# Minibinder mutations against an Actinomycetes short-chain dehydrogenase/reductase family oxidoreductase

Target sequence: MSSVLITGASKGIGRAIAVELAGRGHRVVATARQPETLADLDVDQRLRLDVTDQDSVDRAVEAAGSIDVLVSNAGATLRAPLESVPLSEVEKLFQLNTFGALRVAQAVLPAMRRVRLAVVQRLGQEGFVSDRSPRHR

Starting binder: DPDYEVIVPPLDPDISRRAAEDALELVLDLFPLREGDVVRLVEATPLADGLYGFIFHVRTSEGVYRVTVVDSD

Predicted starting complex, target first:
Amino acid sequence: MSSVLITGASKGIGRAIAVELAGRGHRVVATARQPETLADLDVDQRLRLDVTDQDSVDRAVEAAGSIDVLVSNAGATLRAPLESVPLSEVEKLFQLNTFGALRVAQAVLPAMRRVRLAVVQRLGQEGFVSDRSPRHR
Amino acid sequence: DPDYEVIVPPLDPDISRRAAEDALELVLDLFPLREGDVVRLVEATPLADGLYGFIFHVRTSEGVYRVTVVDSD
Repeated sequence: MSSVLITGASKGIGRAIAVELAGRGHRVVATARQPETLADLDVDQRLRLDVTDQDSVDRAVEAAGSIDVLVSNAGATLRAPLESVPLSEVEKLFQLNTFGALRVAQAVLPAMRRVRLAVVQRLGQEGFVSDRSPRHR
Repeated sequence: DPDYEVIVPPLDPDISRRAAEDALELVLDLFPLREGDVVRLVEATPLADGLYGFIFHVRTSEGVYRVTVVDSD
């Protein structure tokens, strides 16, 4: 059993990871910018955490207590084809997602007995080509 | 019991096998993996101070994910 802090747990893969880890008996601290979105999530703790706000991060990490694994999933996804989005908007999204993950990691890592960090990013439709072979079972 | 596929290429000798195994275990634990899903280690890189970076691609029925793991030996 590990204590796991998850950013961006309100929906999508972050929520699915929280449910999976809780179902496996881990202590799950689920976080979101709007903690009311976590109200129906059956996990050990639900906290506000805005990865773009250092004070929010610090308060959430303090409230979470001892953490063994950080799952960084907070961020924004482009909702339009890349060819129609200005490069400056793509750069903002990249910097926000990366910078937010680093901010949380810097707050959590000093107290970790062993570093275990996972950053989860959804690949959009832009990565359309699959390199995987058909299932061979 | 899920029958998903795991693909790990031969690792560079500079990469700690223990760290790679721990990183894979973490990724397999994070996702509700099902039959037909695929977890592929696509990059492994030594970092400073006994840390290692691993990049996985996880293909599920809900989407394709890039999972970056930083793990200590």

Every structure and binding outcome here comes from computation, not experiment.

## The binder's strand 4, helix 1 and loops

The first design, p.Arg66His, is predicted to bind about as well as the starting binder. The pose shifts, but histidine, like arginine, lies against target Leu123 and shares backbone hydrogen bonding with target Gln121. Pairing strands this way needs no particular side chain, which probably explains the tolerance.

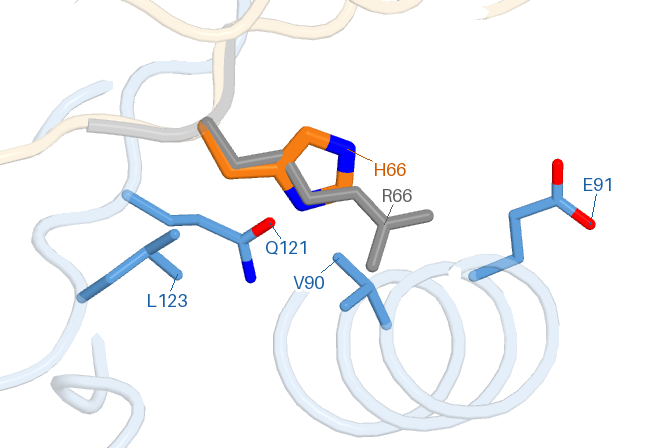
Close-up of p.Arg66His near target Gln121 and Leu123, with the old binder overlaid on the new pose, the old side chain gray, the new one orange and target residues blue. Dashes in these pictures mark polar contacts in a single prediction; the description keeps to bonds found in a majority of the models.

With p.Glu35Ser, the calculation shows no real change. Neither residue at this loop position makes a lasting contact with the target. Binder Asp22 stops resting against target Arg114, at no evident cost.

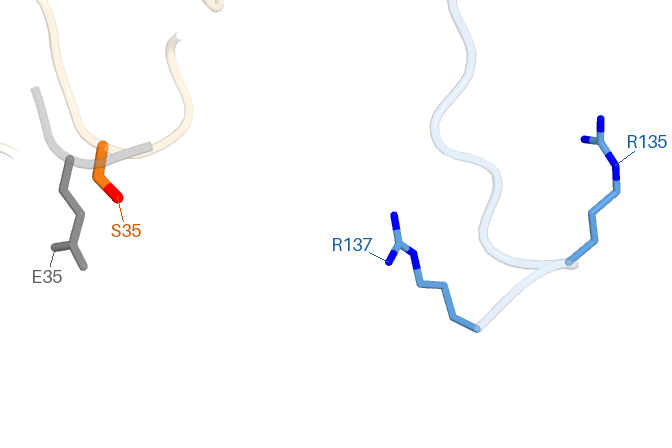
The site of p.Glu35Ser, with target Arg135 and Arg137.

The p.Leu26Ala design is expected to be a much weaker binder. Leu26 reaches from helix 1 to target Val69, whereas with alanine the complex cannot be modelled reliably. A lost hydrophobic anchor is a reasonable guess, although there are no trustworthy new contacts to inspect.

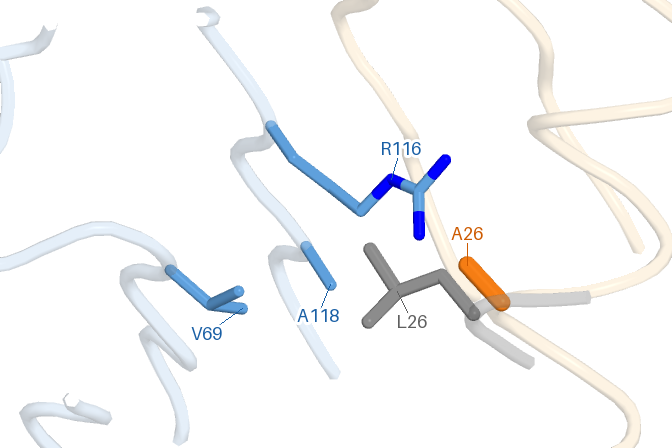
A view of p.Leu26Ala with target Val69, Arg116 and Ala118.

Next, p.Glu62Tyr is neither favored nor disfavored by the calculation. This loop position has a backbone hydrogen bond to target Arg122 with either residue, so its charge appears dispensable. The pose moves, and binder Asp22 again loses its packing against target Arg114.

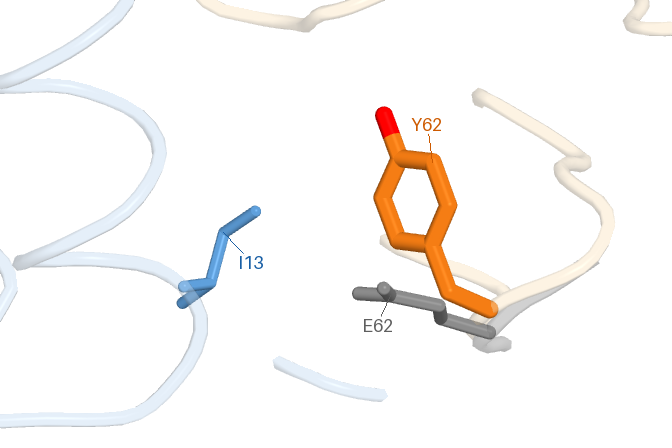
The p.Glu62Tyr site and target Ile13, with the old binder overlaid on the new pose.

The binder carrying p.Val69Ala is predicted to bind worse. Both valine and alanine only graze target Leu117 and Ala118, so direct contacts explain little. The pose shifts: binder Asp22 gains packing and a salt bridge with target Arg116, but binder Asp29 loses its hydrogen bond to target His26, and binder Leu30 leaves target Leu21. The valine may help hold strand 4 and helix 1 in position. The starting binder remains the running best.

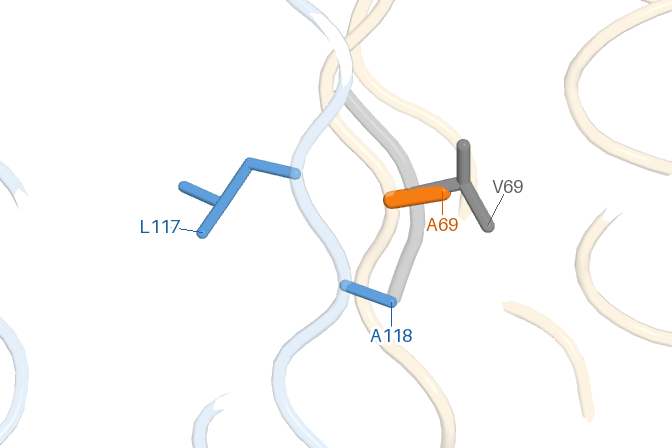
Binder mutation p.Val69Ala beside target Leu117 and Ala118.

## Binder position 30 and the region around strand 4

The calculation favors p.Leu30Met, which becomes the running best. Leucine in this helix 1 position touches Ile17 and Leu21 on a target helix. In a shifted pose, methionine keeps those contacts and also reaches Ala118 on a target strand. Its longer, flexible side chain seems better suited to spanning this hydrophobic patch.

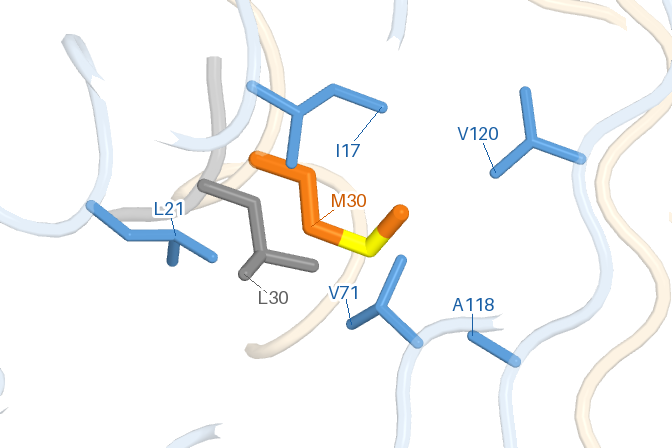
Close-up of p.Leu30Met among target Ile17, Leu21, Val71, Ala118 and Val120.

On that background, p.Arg66Ile leaves predicted binding essentially unchanged and is not kept. Despite a change of pose, the backbone pairing with target Gln121 and the contact with target Leu123 both survive. Arginine, histidine and isoleucine all serve here, suggesting little preference for charge or shape among them.

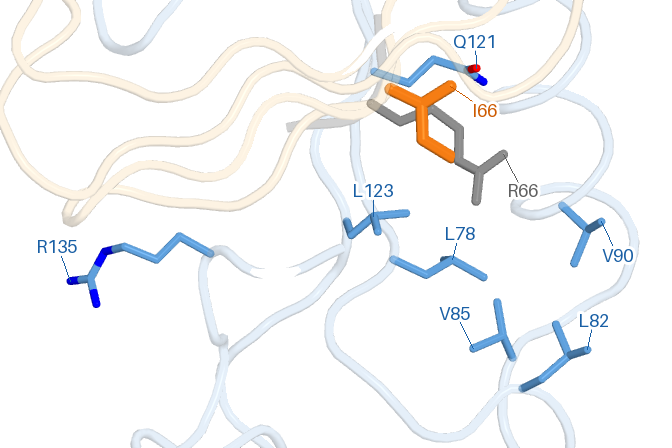
The p.Arg66Ile site, with target residues including Gln121 and Leu123.

The p.Ser61Asp design is expected to match the running best. The loop serine only brushes target Glu126, and aspartate has no persistent target contact, so there seems to be little to lose.

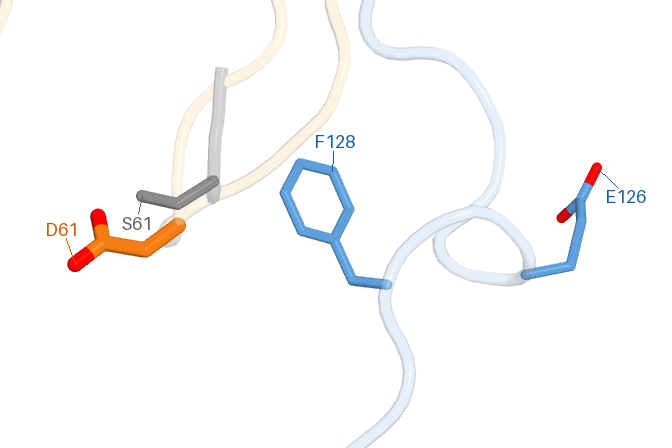
A view of p.Ser61Asp with target Glu126 and Phe128.

Adding p.Asp71Gln gives what is expected to be a stronger binder, and it joins Met30 in the running best. Near the end of strand 4, aspartate forms salt bridges with target Arg114 and Arg116. Glutamine gives these up, instead hydrogen bonding to Arg116 and lying against it, while binder Ser72 gains packing with target Val115. Exposed salt bridges compete with water and often contribute little, so the closer fit of a longer, neutral side chain may be worth more.

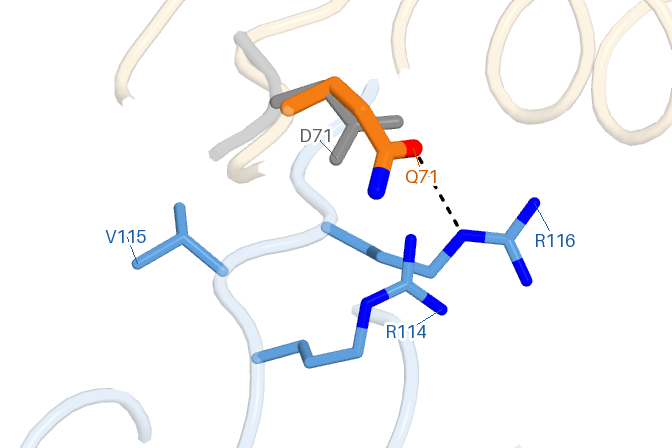
Close-up of p.Asp71Gln with target Arg114, Val115 and Arg116.

## The binder's helix 1 and loops

The p.Met30Ser design is disfavored by the calculation. In the running best, methionine contacts target Ile17, Leu21 and Ala118, and now Val71 too. Small, polar serine retains only Ile17. Other contacts appear, from binder Phe31 to target Ile17, binder Pro32 to target Ala16, and binder Gln71 to the backbone of target Val115, but evidently do not compensate. Together with the leucine result, this suggests that hydrophobic reach matters at position 30.

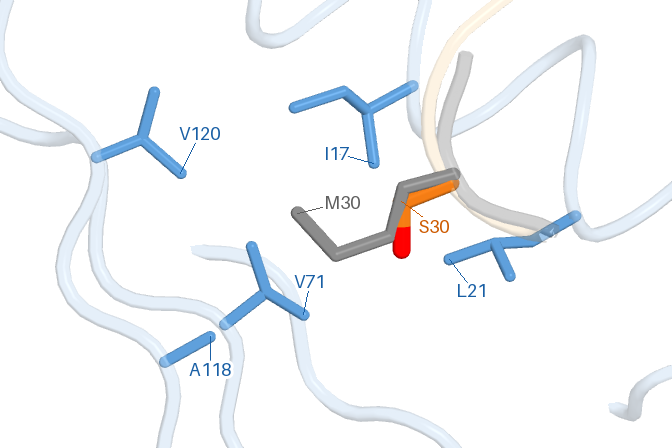
The p.Met30Ser site among target Ile17, Leu21, Val71, Ala118 and Val120.

One position along, p.Phe31Asn is predicted to bind worse than the running best. The phenylalanine ring, in the loop after helix 1, sits against target Ile13. Asparagine makes only glancing contact with target Ile13 and Glu20, and its small polar amide is probably a poor cover for the isoleucine.

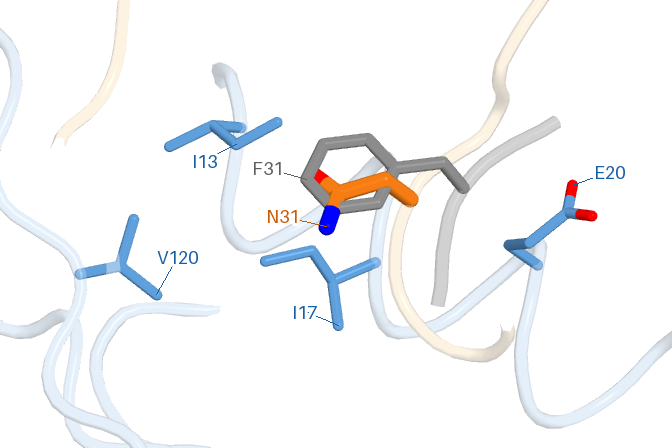
A view of p.Phe31Asn with target Ile13, Ile17, Glu20 and Val120.

With p.Leu26Val, the design is expected to be a far weaker binder. Valine loses leucine's contact with target Val69 and only skims target Arg116 and Ala118. Binder Met30 also comes away from target Leu21, and binder Gln71 no longer lies against target Arg116. Alanine and valine are both nonpolar but shorter than leucine, so length seems to be what they lack. Valine's branching near the backbone also suits a helix less well.

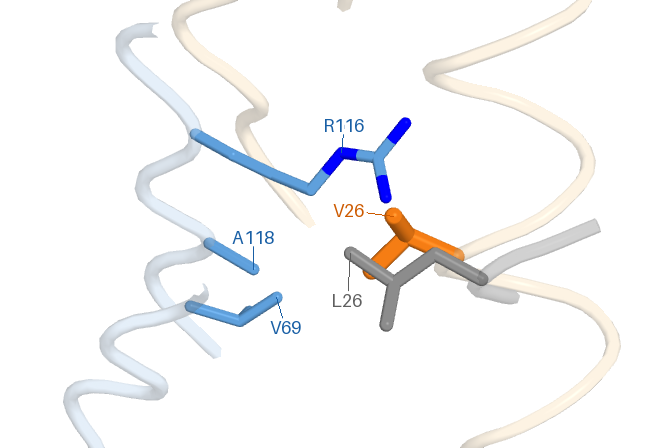
Close-up of p.Leu26Val with target Val69, Arg116 and Ala118.

The p.Asp49Glu design is predicted to bind better and becomes the running best, retaining Met30 and Gln71. Neither acidic side chain at this loop position stays in touch with the target, so the contacts do not explain the gain.

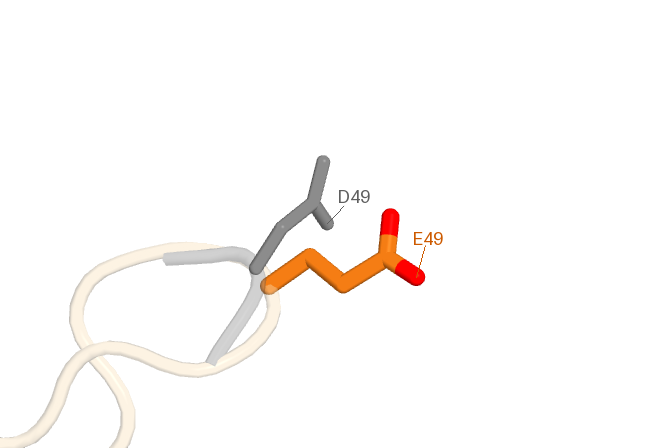
The p.Asp49Glu site, with no target residue close enough to be drawn.

## The binder's strands 3 and 4

For p.Val64Tyr, the calculation finds no clear preference. Both residues pair through the strand 4 backbone with target Leu123 and Gly124, and both rest against Leu123. Tyrosine trades valine's contact with target Glu126 for one with Gly124, apparently an even exchange, and valine stays.

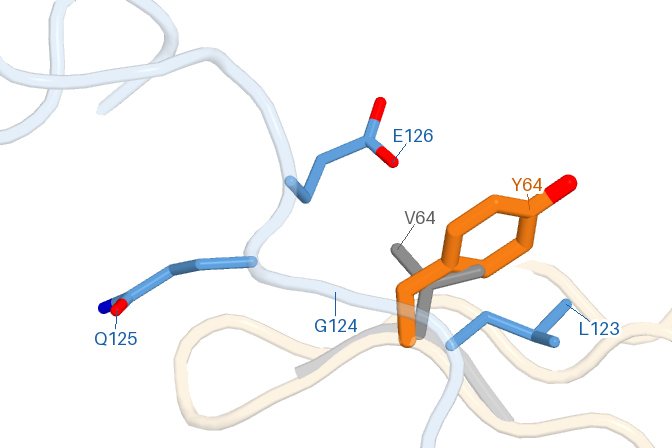
A view of p.Val64Tyr along target Leu123, Gly124, Gln125 and Glu126.

Introducing p.His57Phe gives a design predicted to bind much like the running best. From strand 3, phenylalanine keeps histidine's contact with target Leu123 and adds target Phe128, while binder Val70 gains contact with target Val115. The extra hydrophobic packing brings no clear computed benefit, and the mutation is not carried forward.

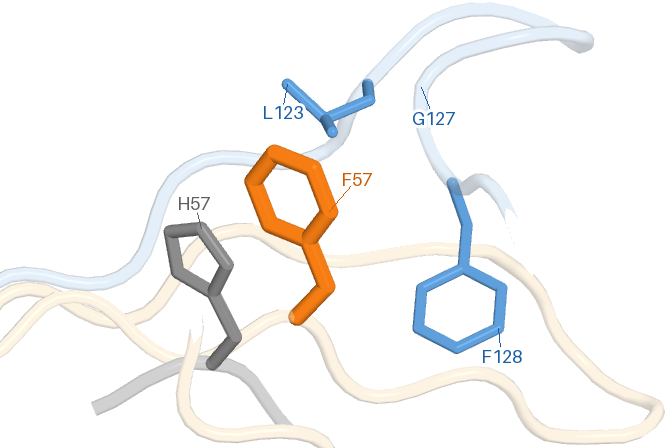
Close-up of p.His57Phe with target Leu123, Gly127 and Phe128.

The calculation disfavors p.Val67Thr. Valine on strand 4 sits against target Val120, whereas threonine makes only faint contact with target Ala118, Val119 and Val120. The two are similar in shape, so placing a hydroxyl in nonpolar surroundings is the likely cost. New contacts from binder Phe31, Tyr65 and Val70 to target Ile17, Val120 and Val115, respectively, do not offset it. Nor does separating the like charges of binder Arg18 and target Arg114.

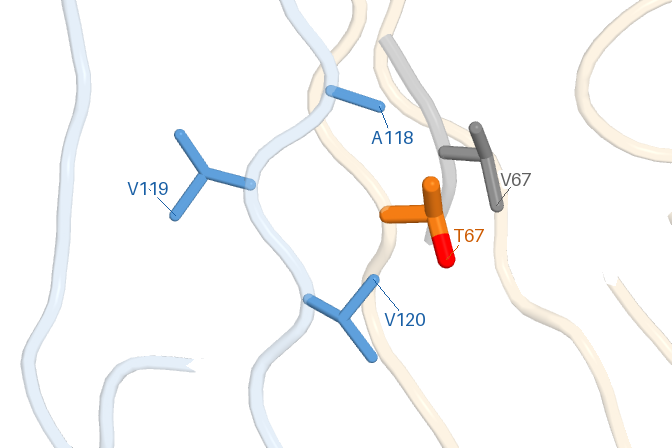
The p.Val67Thr site beside target Ala118, Val119 and Val120.

## The whole complex

The best design overall is p.Leu30Met/p.Asp49Glu/p.Asp71Gln. It is predicted to bind far better than the starting binder, and its interface is modelled with confidence.

Final binder: DPDYEVIVPPLDPDISRRAAEDALELVLDMFPLREGDVVRLVEATPLAEGLYGFIFHVRTSEGVYRVTVVQSD

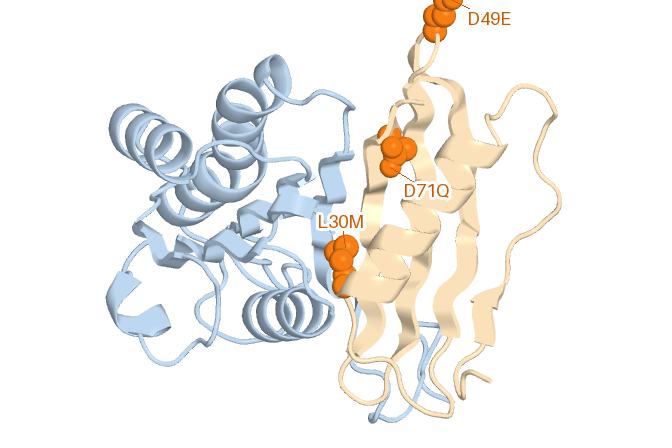
The final complex, with the target pale blue, the binder pale orange and the side chains that differ from the start as orange spheres.

## What this target wants from a binder

The predictions favor a binder strand that pairs with the target backbone from Val115 to Gly124, using binder positions 64, 66, 68, 70 and 72. Positions 64 and 66 accept the side chains tried, as do 35, 57, 61 and 62, without a clear gain.

The hydrophobic contacts beside that strand are more selective. The calculation prefers binder Leu26 against target Val69, Met30 across target Ile17, Leu21, Val71 and Ala118, Phe31 on target Ile13, and Val67 on target Val120. It also prefers valine to alanine at binder position 69, perhaps for structural support.

Among the polar contacts, neutral glutamine at binder position 71 is favored over aspartate beside target Arg116. Salt bridges from binder Asp22 to target Arg114 and from binder Asp29 to target Arg24 persist in the final model, though neither aspartate is tested by mutation. Binder Glu49 is favored for no visible reason.

Above all, the predictions argue against shortening binder Leu26. They also disfavor trimming binder Val69 and putting small polar side chains at binder positions 30, 31 or 67.